Mutating an antibody Fv against a VOC domain-containing protein

The starting design is an antibody Fv modelled with both its heavy chain (HC) and light chain (LC) resting on a patch of strands and loops in a VOC domain-containing protein.

Target: MFDHLGFGVTNLAESKAFFLNALRPLGVSVAMESPYGVGLGRGGKPSMWLHETTEVPARLHIAIAADTRAEVDAFYSAALAAGGRDNGAPGLRPHYHPNYYAAFVIGPDGHNIEAVCHKAAQDVLAGQPK

Starting design: VH: EVQLVESGGGLVQPGGSLRLSCAASGYTFTSGLMNWVRQAPGKGLEWVGWISLATGKTTYAADFKRRFTFSLDTSKSTAYLQMNSLRAEDTAVYYCAKIAFFLSYSPEPSFVWGQGTLVTVSS VL: DIQMTQSPSSLSASVGDRVTITCSASQDVKLWLNWYQQKPGKAPKVLIYFASSLLSGVPSRFSGSGSGTDFTLTISSLQPEDFATYYCQQLLSDPPTFGQGTKVEIK

Here is the predicted structure of the unmutated complex.
């Protein structure tokens, strides 16, 4: 549904470091970068654009889709290690739906960053022999 | 309407100093890089450096790093270029140019150039 | 430093001609390339940003193409107001270097 999103950050180098480290378990890397900003995404497609600004953004809630619950767990650990603040440990949120498995971390500029897996437990447990 | 106006150019002797101003109207400093670019008479464009309008971080072309200093006065929406130890080869029109590729509120980048101010370094 | 080389250095053309100017980078600059038009006594004006994106208000006869190291500015049908010097600039990495310019003159 989203092609991309873009938002301003108060410190581009710090925000880049946080998002790359936190989102690497979800397959996110730098797709495009210059002194003017950075585009992050999967497979070289820039889907999240960061730029440096003095305007304080309203706190955002951004959820990135994960393919597995293990990816949600890895996101949480990586985001905390990158300096994020805990906002909800990995776990089911059955209030949303029975398979909603998510974790939440507060990142730079106070944004609530989430990874979520929607797959049923059998889809997760039907993991490949690899 | 957003405009940039340079001022402070003029005649100066080698070894002298000048401070150029780049005043913005219709706009406050929030994002993007304020670039300084010069053009010697009859020559091409040469990048001098930039200052971040968001953070005040600076980067200079190697030839200018020890002699030129950028600064901002955000309350006056003005950027400054302090030039010291001027040489004859510094004779040029000096432009300020605001460049912002990513904007929170615009579908398009912002590119705004001033009209330039002439600096002549001659005995 | 990334060197930007423009070709040709100058050209003469008639109104209505198709004009092509090239810009070669010494290293991969991806899509971080602007094209500028500069008339005598005036500041440069951005025509094309991000290699191929036409800035609002620039006539549609201008177009940009290319990525990586080889870029082209095309004027599909030259108009009297298009006689100027054109510059490319890479903005991927500092220093964001300019090409040496291409002067387009009326024949």
């Amino acid at each position: 549904m989203f092609d991309h999103l873009g938002f301003g950050v108060t410190n581009l180098a710090e925000s880049k470091a946080f998002f790359l480290n936190a989102l690497r378990p979800l397959g996110v890397s730098v797709a495009m970068e210059s002194p003017y900003g950075v585009g992050l995404g999967r497979g070289g497609k820039p889907s999240m654009w960061l730029h440096e600004t003095t305007e304080v953004p309203a706190r955002l809630h951004i959820a990135i889709a994960a393919d597995t619950r293990a990816e949600v767990d890895a996101f949480y650990s990586a985001a905390l290690a990158a300096g994020g603040r805990d906002n909800g440990a990995p776990g089911l949120r059955p209030h949303y739906h029975p398979n909603y498995y998510a974790a939440f971390v507060i990142g730079p500029d106070g944004h609530n960053i989430e990874a979520v897996c929607h797959k049923a437990a059998q889809d997760v447990l039907a993991g490949q022999p690899k | 309407e957003v405009q940039l106006v340079e001022s402070g150019g003029g005649l100066v002797q080698p070894g002298g100093s000048l401070r150029l101003s780049c005043a913005a109207s219709g706009y406050t400093f929030t994002s993007g890089l304020m670039n300084w670019v010069r053009q010697a008479p009859g020559k091409g464009l040469e990048w001098v450096g930039w200052i971040s309008l968001a953070t005040g971080k600076t980067t200079y072309a190697a030839d200018f790093k020890r002699r030129f200093t950028f600064s901002l006065d955000t309350s006056k929406s003005t950027a400054y270029l302090q030039m010291n130890s001027l040489r004859a080869e510094d004779t040029a029109v000096y432009y300020c140019a605001k460049i912002a590729f990513f904007l929170s509120y615009s579908p398009e980048p912002s590119f705004v150039w001033g009209q330039g101010t002439l600096v002549t370094v001659s005995s | 430093d990334i060197q930007m080389t423009q070709s040709p250095s100058s050209l003469s053309a008639s109104v209505g001609d198709r004009v092509t100017i090239t810009c070669s980078a010494s290293q991969d600059v991806k899509l971080w390339l602007n094209w500028y038009q500069q008339k005598p006594g005036k500041a440069p004006k951005v025509l094309i940003y991000f290699a191929s994106s036409l800035l609002s208000g620039v006539p549609s006869r201008f177009s940009g193409s290319g990525s990586g190291t080889d870029f082209t500015l095309t004027i599909s049908s030259l108009q009297p107001e298009d006689f100027a010097t054109y510059y490319c600039q890479q903005l991927l990495s500092d220093p964001p270097t300019f090409g040496q310019g291409t002067k387009v003159e009326i024949k």

All structures here, and every verdict on whether a mutation strengthens, weakens or maintains binding, come from computation rather than measurement. Numbering is sequential along each chain, not by an antibody scheme, and residues without HC or LC belong to the target.

Target Tyr36 lies among HC Leu33, HC Ile99, HC Phe101, HC Phe102, LC Trp32 and LC Leu91, and hydrogen bonds with HC Asn35. The light chain also covers Met32, while the first two heavy-chain loops meet the stretch from Glu52 to Glu55. Each mutant is made from, and compared with, the working design, meaning the best so far.

HC Leu33Ile alters a residue that lies against Tyr36. It is expected to reduce affinity. No reliable pose emerges, but branching nearer the backbone may fit the tyrosine less well.

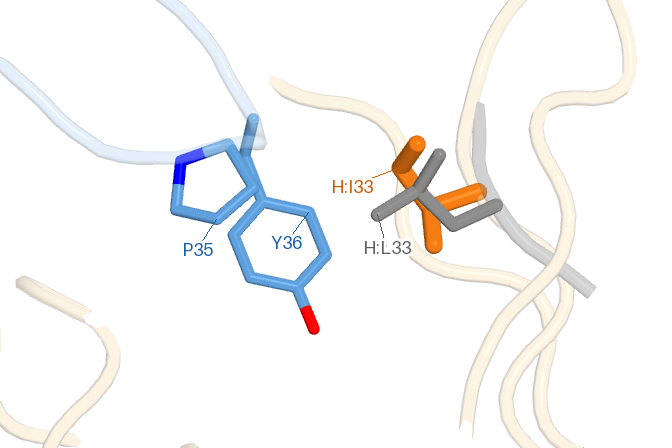
HC Leu33Ile near Pro35 and Tyr36, with the old side chain gray, the new one orange and target residues blue. Dashes in these pictures mark polar contacts in a single prediction; the text goes by what most predictions agree on, which may be fewer bonds.

HC Leu33Val shortens the same Tyr36 contact. A large reduction in affinity is expected, and the pose is again uncertain. Valine branches like isoleucine and has one carbon fewer, which suggests that both shape and reach matter.

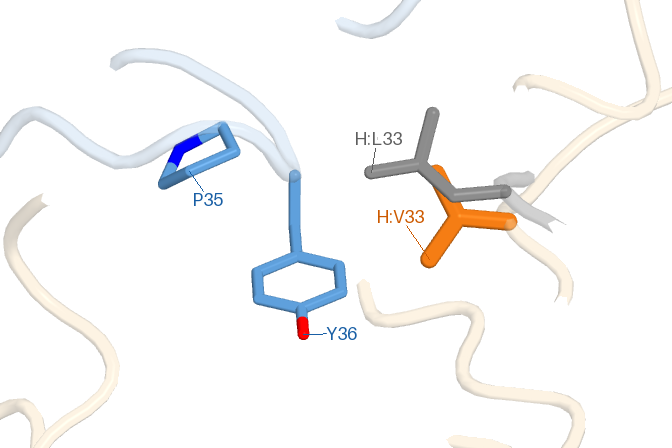
HC Leu33Val near Pro35 and Tyr36.

LC Pro96Gly replaces a CDR-L3 proline that has no lasting contact with the target. The mutant is expected to enhance affinity and becomes the working design. Glycine makes no steady contact either, so the benefit may be indirect, perhaps through a loop that settles more freely.

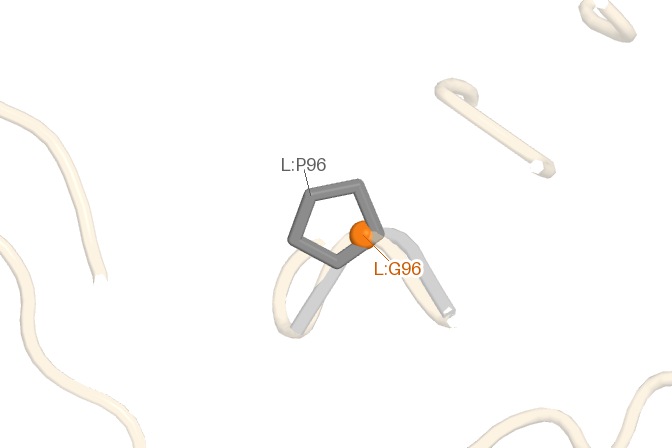
LC Pro96Gly, with no target residue near enough to draw.

HC Phe101His exchanges one of the rings against Tyr36. Affinity is expected to fall sharply. The complex cannot be placed with confidence, but a smaller, polar ring probably suits this hydrophobic cluster poorly.

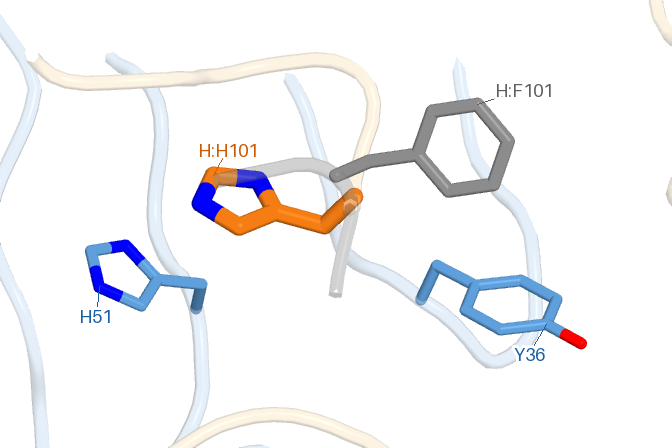
HC Phe101His beside Tyr36 and His51.

HC Gly32Thr and HC Tyr105Ile change residues that, in the working design, only graze Glu52 and Glu55, respectively. Together they are expected to reduce affinity. The threonine hydrogen bonds to the Glu52 backbone and rests against Glu52 and Thr53, while the isoleucine finds no stable partner. However, HC Thr30 loses its backbone hydrogen bond to Thr54, and HC Ser31 and HC Ala54 come off Thr53. These losses may outweigh the new bond.

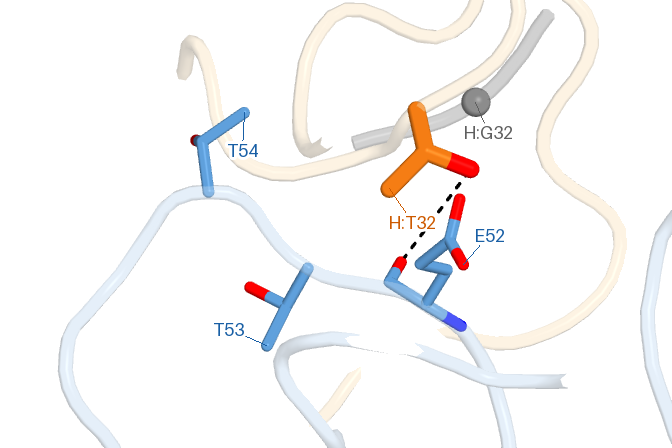
HC Gly32Thr with Glu52, Thr53 and Thr54.

LC Leu92Ser replaces a leucine that brushes Glu33, Ser34 and Pro35, and LC Pro95Lys replaces a proline without a steady contact. The pair is expected to enhance affinity and is carried forward. Neither new residue adds a contact, but LC Trp32 now reaches Glu33 and Trp49, and LC Leu31 regains its starting contact with Met32, although the HC Thr30 bond to Thr54 is lost. The light chain may be seating better, through either mutation or both.

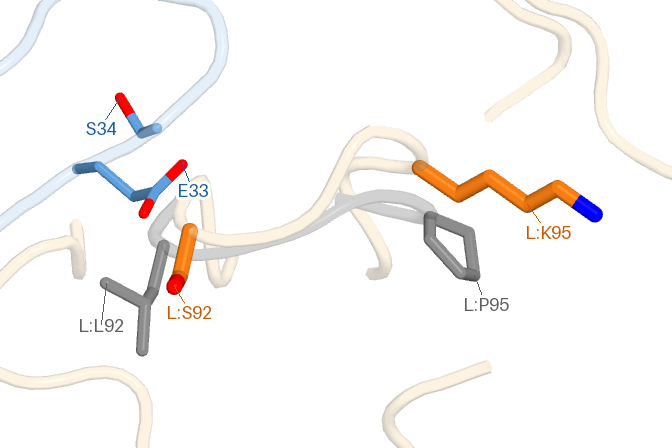
LC Leu92Ser and LC Pro95Lys with Glu33 and Ser34.

HC Thr55Glu changes a residue that touches and hydrogen bonds to Glu52, and comes with LC Ser92Asp, at the fringe of Glu33 to Pro35. This mutant is expected to reduce affinity greatly. The glutamate bonds to Asn11 but brings its negative charge close to Glu52. The aspartate remains peripheral, and LC Trp32 leaves Trp49. Repulsion is a likely cause, though neither mutation is tested alone.

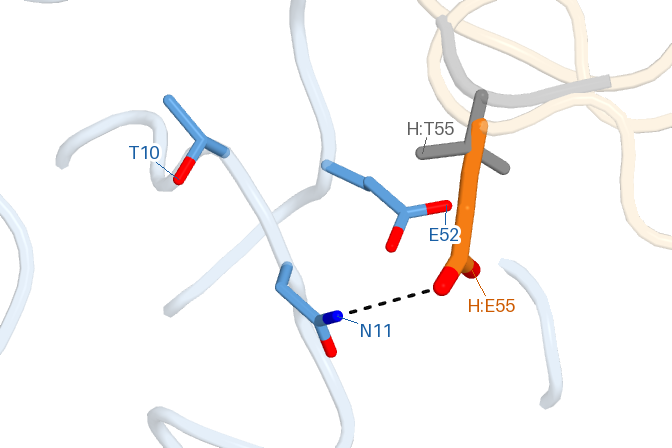
HC Thr55Glu with Thr10, Asn11 and Glu52.

HC Ala100Val and HC Tyr105Asp, at positions now lacking steady contacts, are combined with LC Ser92Gln, where serine skims Glu33 to Pro35. Enhanced affinity is expected, and all three enter the working design. The glutamine hydrogen bonds to the Glu33 backbone, and HC Thr30 recovers its bond to Thr54. The new heavy-chain residues do not engage the target, and their contribution is unknown.

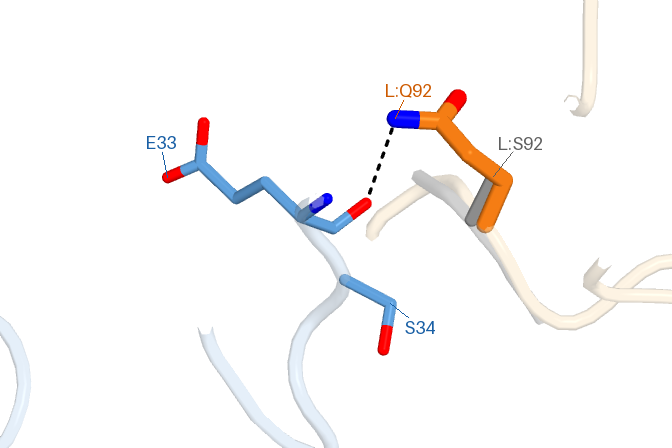
LC Ser92Gln beside Glu33 and Ser34.

LC Gln92Leu puts the original leucine in place of the glutamine bonded to Glu33. The reversion is expected to reduce affinity. Leucine cannot form that side-chain bond and only brushes Glu33 to Pro35, which supports a role for the glutamine's amide.

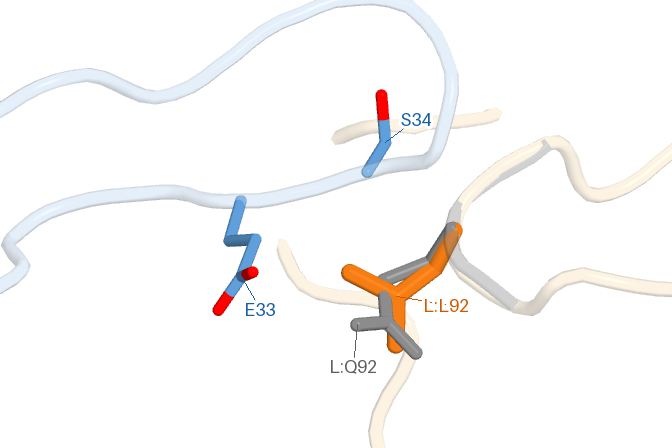
LC Gln92Leu beside Glu33 and Ser34.

LC Ser93Val and LC Asp94Met change two residues in faint contact with Pro35. Affinity is expected to drop. Methionine now lies against Pro35 while valine stays marginal, so the contacts do not explain the result.

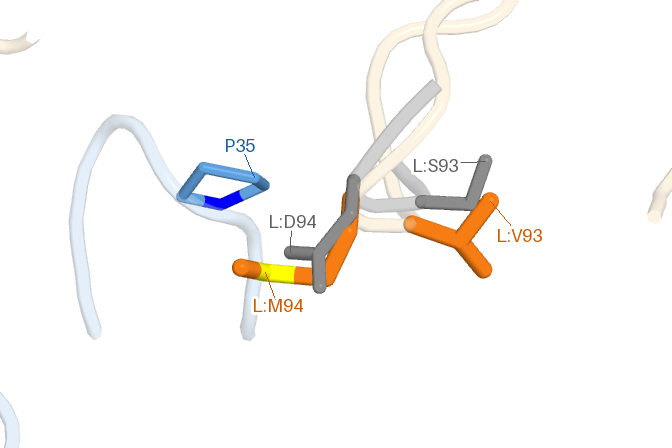
LC Ser93Val and LC Asp94Met near Pro35.

HC Gly32Ser adds a small side chain where glycine grazes Glu52. It is expected to reduce affinity. Serine touches Glu52 just as lightly, while HC Ser52 gains a hydrogen bond to Glu52 and LC Trp32 reaches Gly37. These gains leave the decline unexplained; the loop may need a backbone shape that glycine adopts more easily.

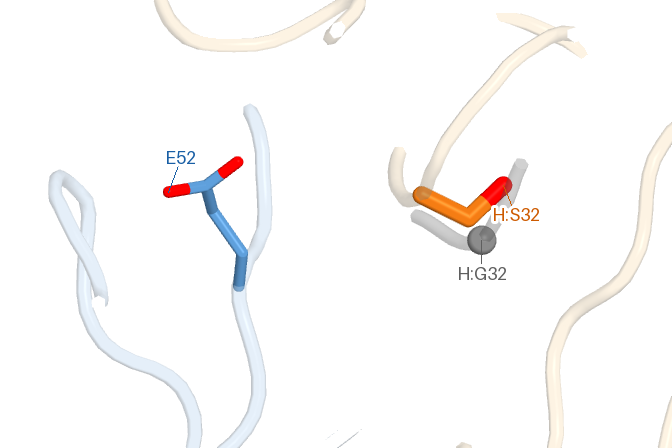
HC Gly32Ser near Glu52.

HC Ser52Asp alters another residue at the edge of Glu52. Reduced affinity is expected. The two carboxylates sit close together and probably repel, and both the HC Thr30 bond to Thr54 and the HC Phe102 contact with Gly37 disappear.

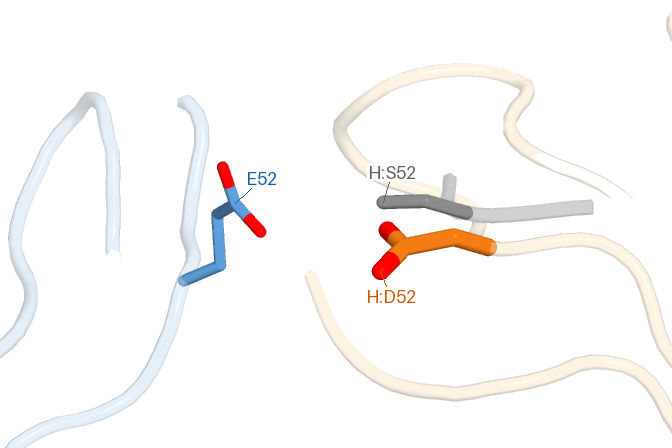
HC Ser52Asp near Glu52.

HC Ala54Tyr enlarges a residue nestled against Glu52 and Thr53. The mutation is expected to reduce affinity. Tyrosine keeps both contacts and adds Thr54, but HC Thr30 loses its bond to Thr54 and HC Thr55 no longer rests on Glu52. The ring appears to crowd its neighbors.

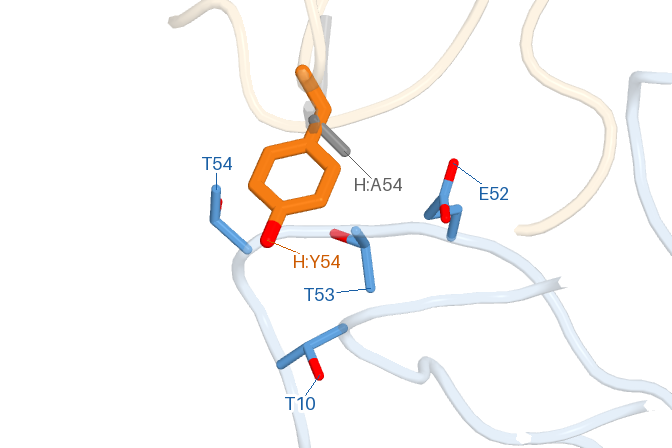
HC Ala54Tyr with Thr10, Glu52, Thr53 and Thr54.

HC Ser31Gln, HC Phe101His and LC Asp94Ile replace residues that respectively contact Thr53, lie against Tyr36 and brush Pro35. A steep reduction in affinity is expected, with no dependable pose. The histidine could suffice to explain this, given its earlier result alone, so little can be said of the other two.

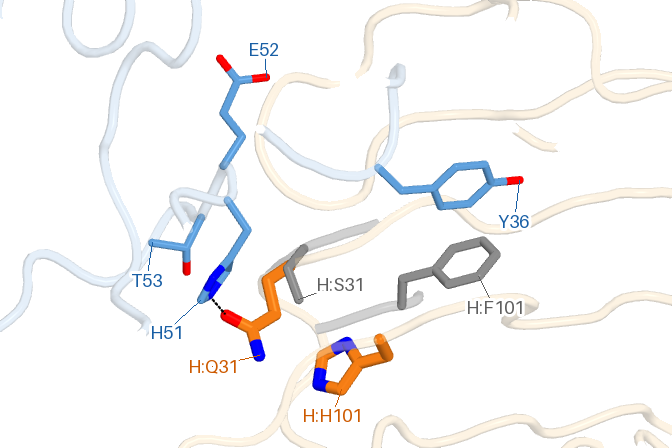
HC Ser31Gln and HC Phe101His with Tyr36, His51, Glu52 and Thr53.

HC Gly32Ala, at the margin of Glu52, is paired with LC Leu91Ile, where leucine flanks Tyr36. The combination is expected to reduce affinity. Alanine has no persistent contact, and although isoleucine still meets Tyr36, LC Trp32 no longer does. Either the missing glycine or the reshaped pocket could be responsible.

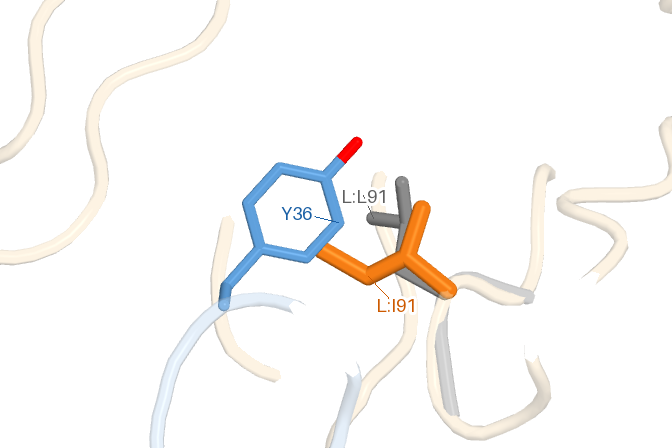
LC Leu91Ile beside Tyr36.

HC Gly32Tyr and LC Ser93Asp change residues that lightly touch Glu52 and Pro35, respectively. They are expected to reduce affinity severely. The tyrosine finds no steady partner and the aspartate only skims Pro35. LC Trp32 gains Gly37, but HC Thr30 loses its bond to Thr53, HC Ala54 leaves Thr53 and HC Thr55 leaves Glu52. A bulky ring replacing glycine plausibly displaces both heavy-chain loops.

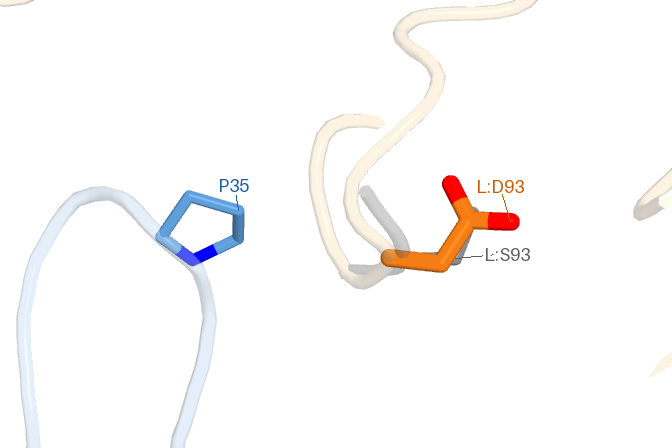
LC Ser93Asp near Pro35.

The best design overall carries HC Ala100Val, HC Tyr105Asp, LC Leu92Gln, LC Pro95Lys and LC Pro96Gly. This set is expected to enhance affinity greatly over the start, and the interface is predicted with moderate confidence.

Final design: VH: EVQLVESGGGLVQPGGSLRLSCAASGYTFTSGLMNWVRQAPGKGLEWVGWISLATGKTTYAADFKRRFTFSLDTSKSTAYLQMNSLRAEDTAVYYCAKIVFFLSDSPEPSFVWGQGTLVTVSS VL: DIQMTQSPSSLSASVGDRVTITCSASQDVKLWLNWYQQKPGKAPKVLIYFASSLLSGVPSRFSGSGSGTDFTLTISSLQPEDFATYYCQQLQSDKGTFGQGTKVEIK

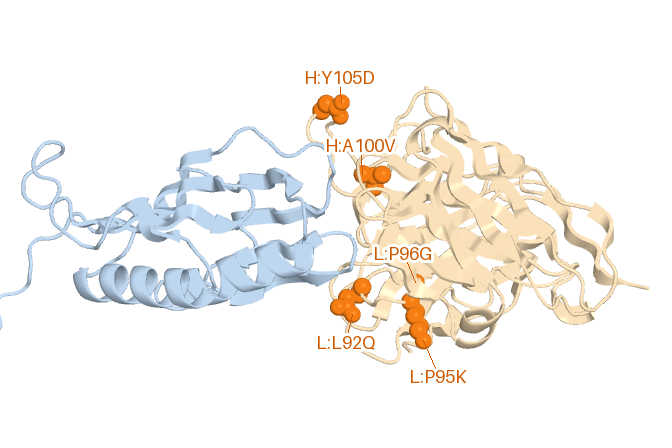
The final complex, with the target pale blue, the binder pale orange and side chains that differ from the start as orange spheres.

The predictions favor a binder that encloses Tyr36 in hydrophobic side chains of the appropriate shape: leucine rather than a beta-branched residue at HC 33, phenylalanine rather than histidine at HC 101 and, less certainly, leucine at LC 91. HC Asn35, HC Ile99, HC Phe102 and LC Trp32 complete that pocket, with HC Trp50 on Pro35 and LC Leu31 and LC Phe50 on Met32, though none of these is varied. In CDR-L3, the predictions favor glutamine at LC 92 to reach the Glu33 backbone, and glycine over proline at LC 96.

Along Glu52 to Thr54, they favor small, uncharged residues (HC Gly32, HC Ser52, HC Ala54 and HC Thr55) around the backbone hydrogen bonds of HC Thr30. They disfavor negative charge near Glu52, and added bulk that wins one contact at the expense of its neighbors.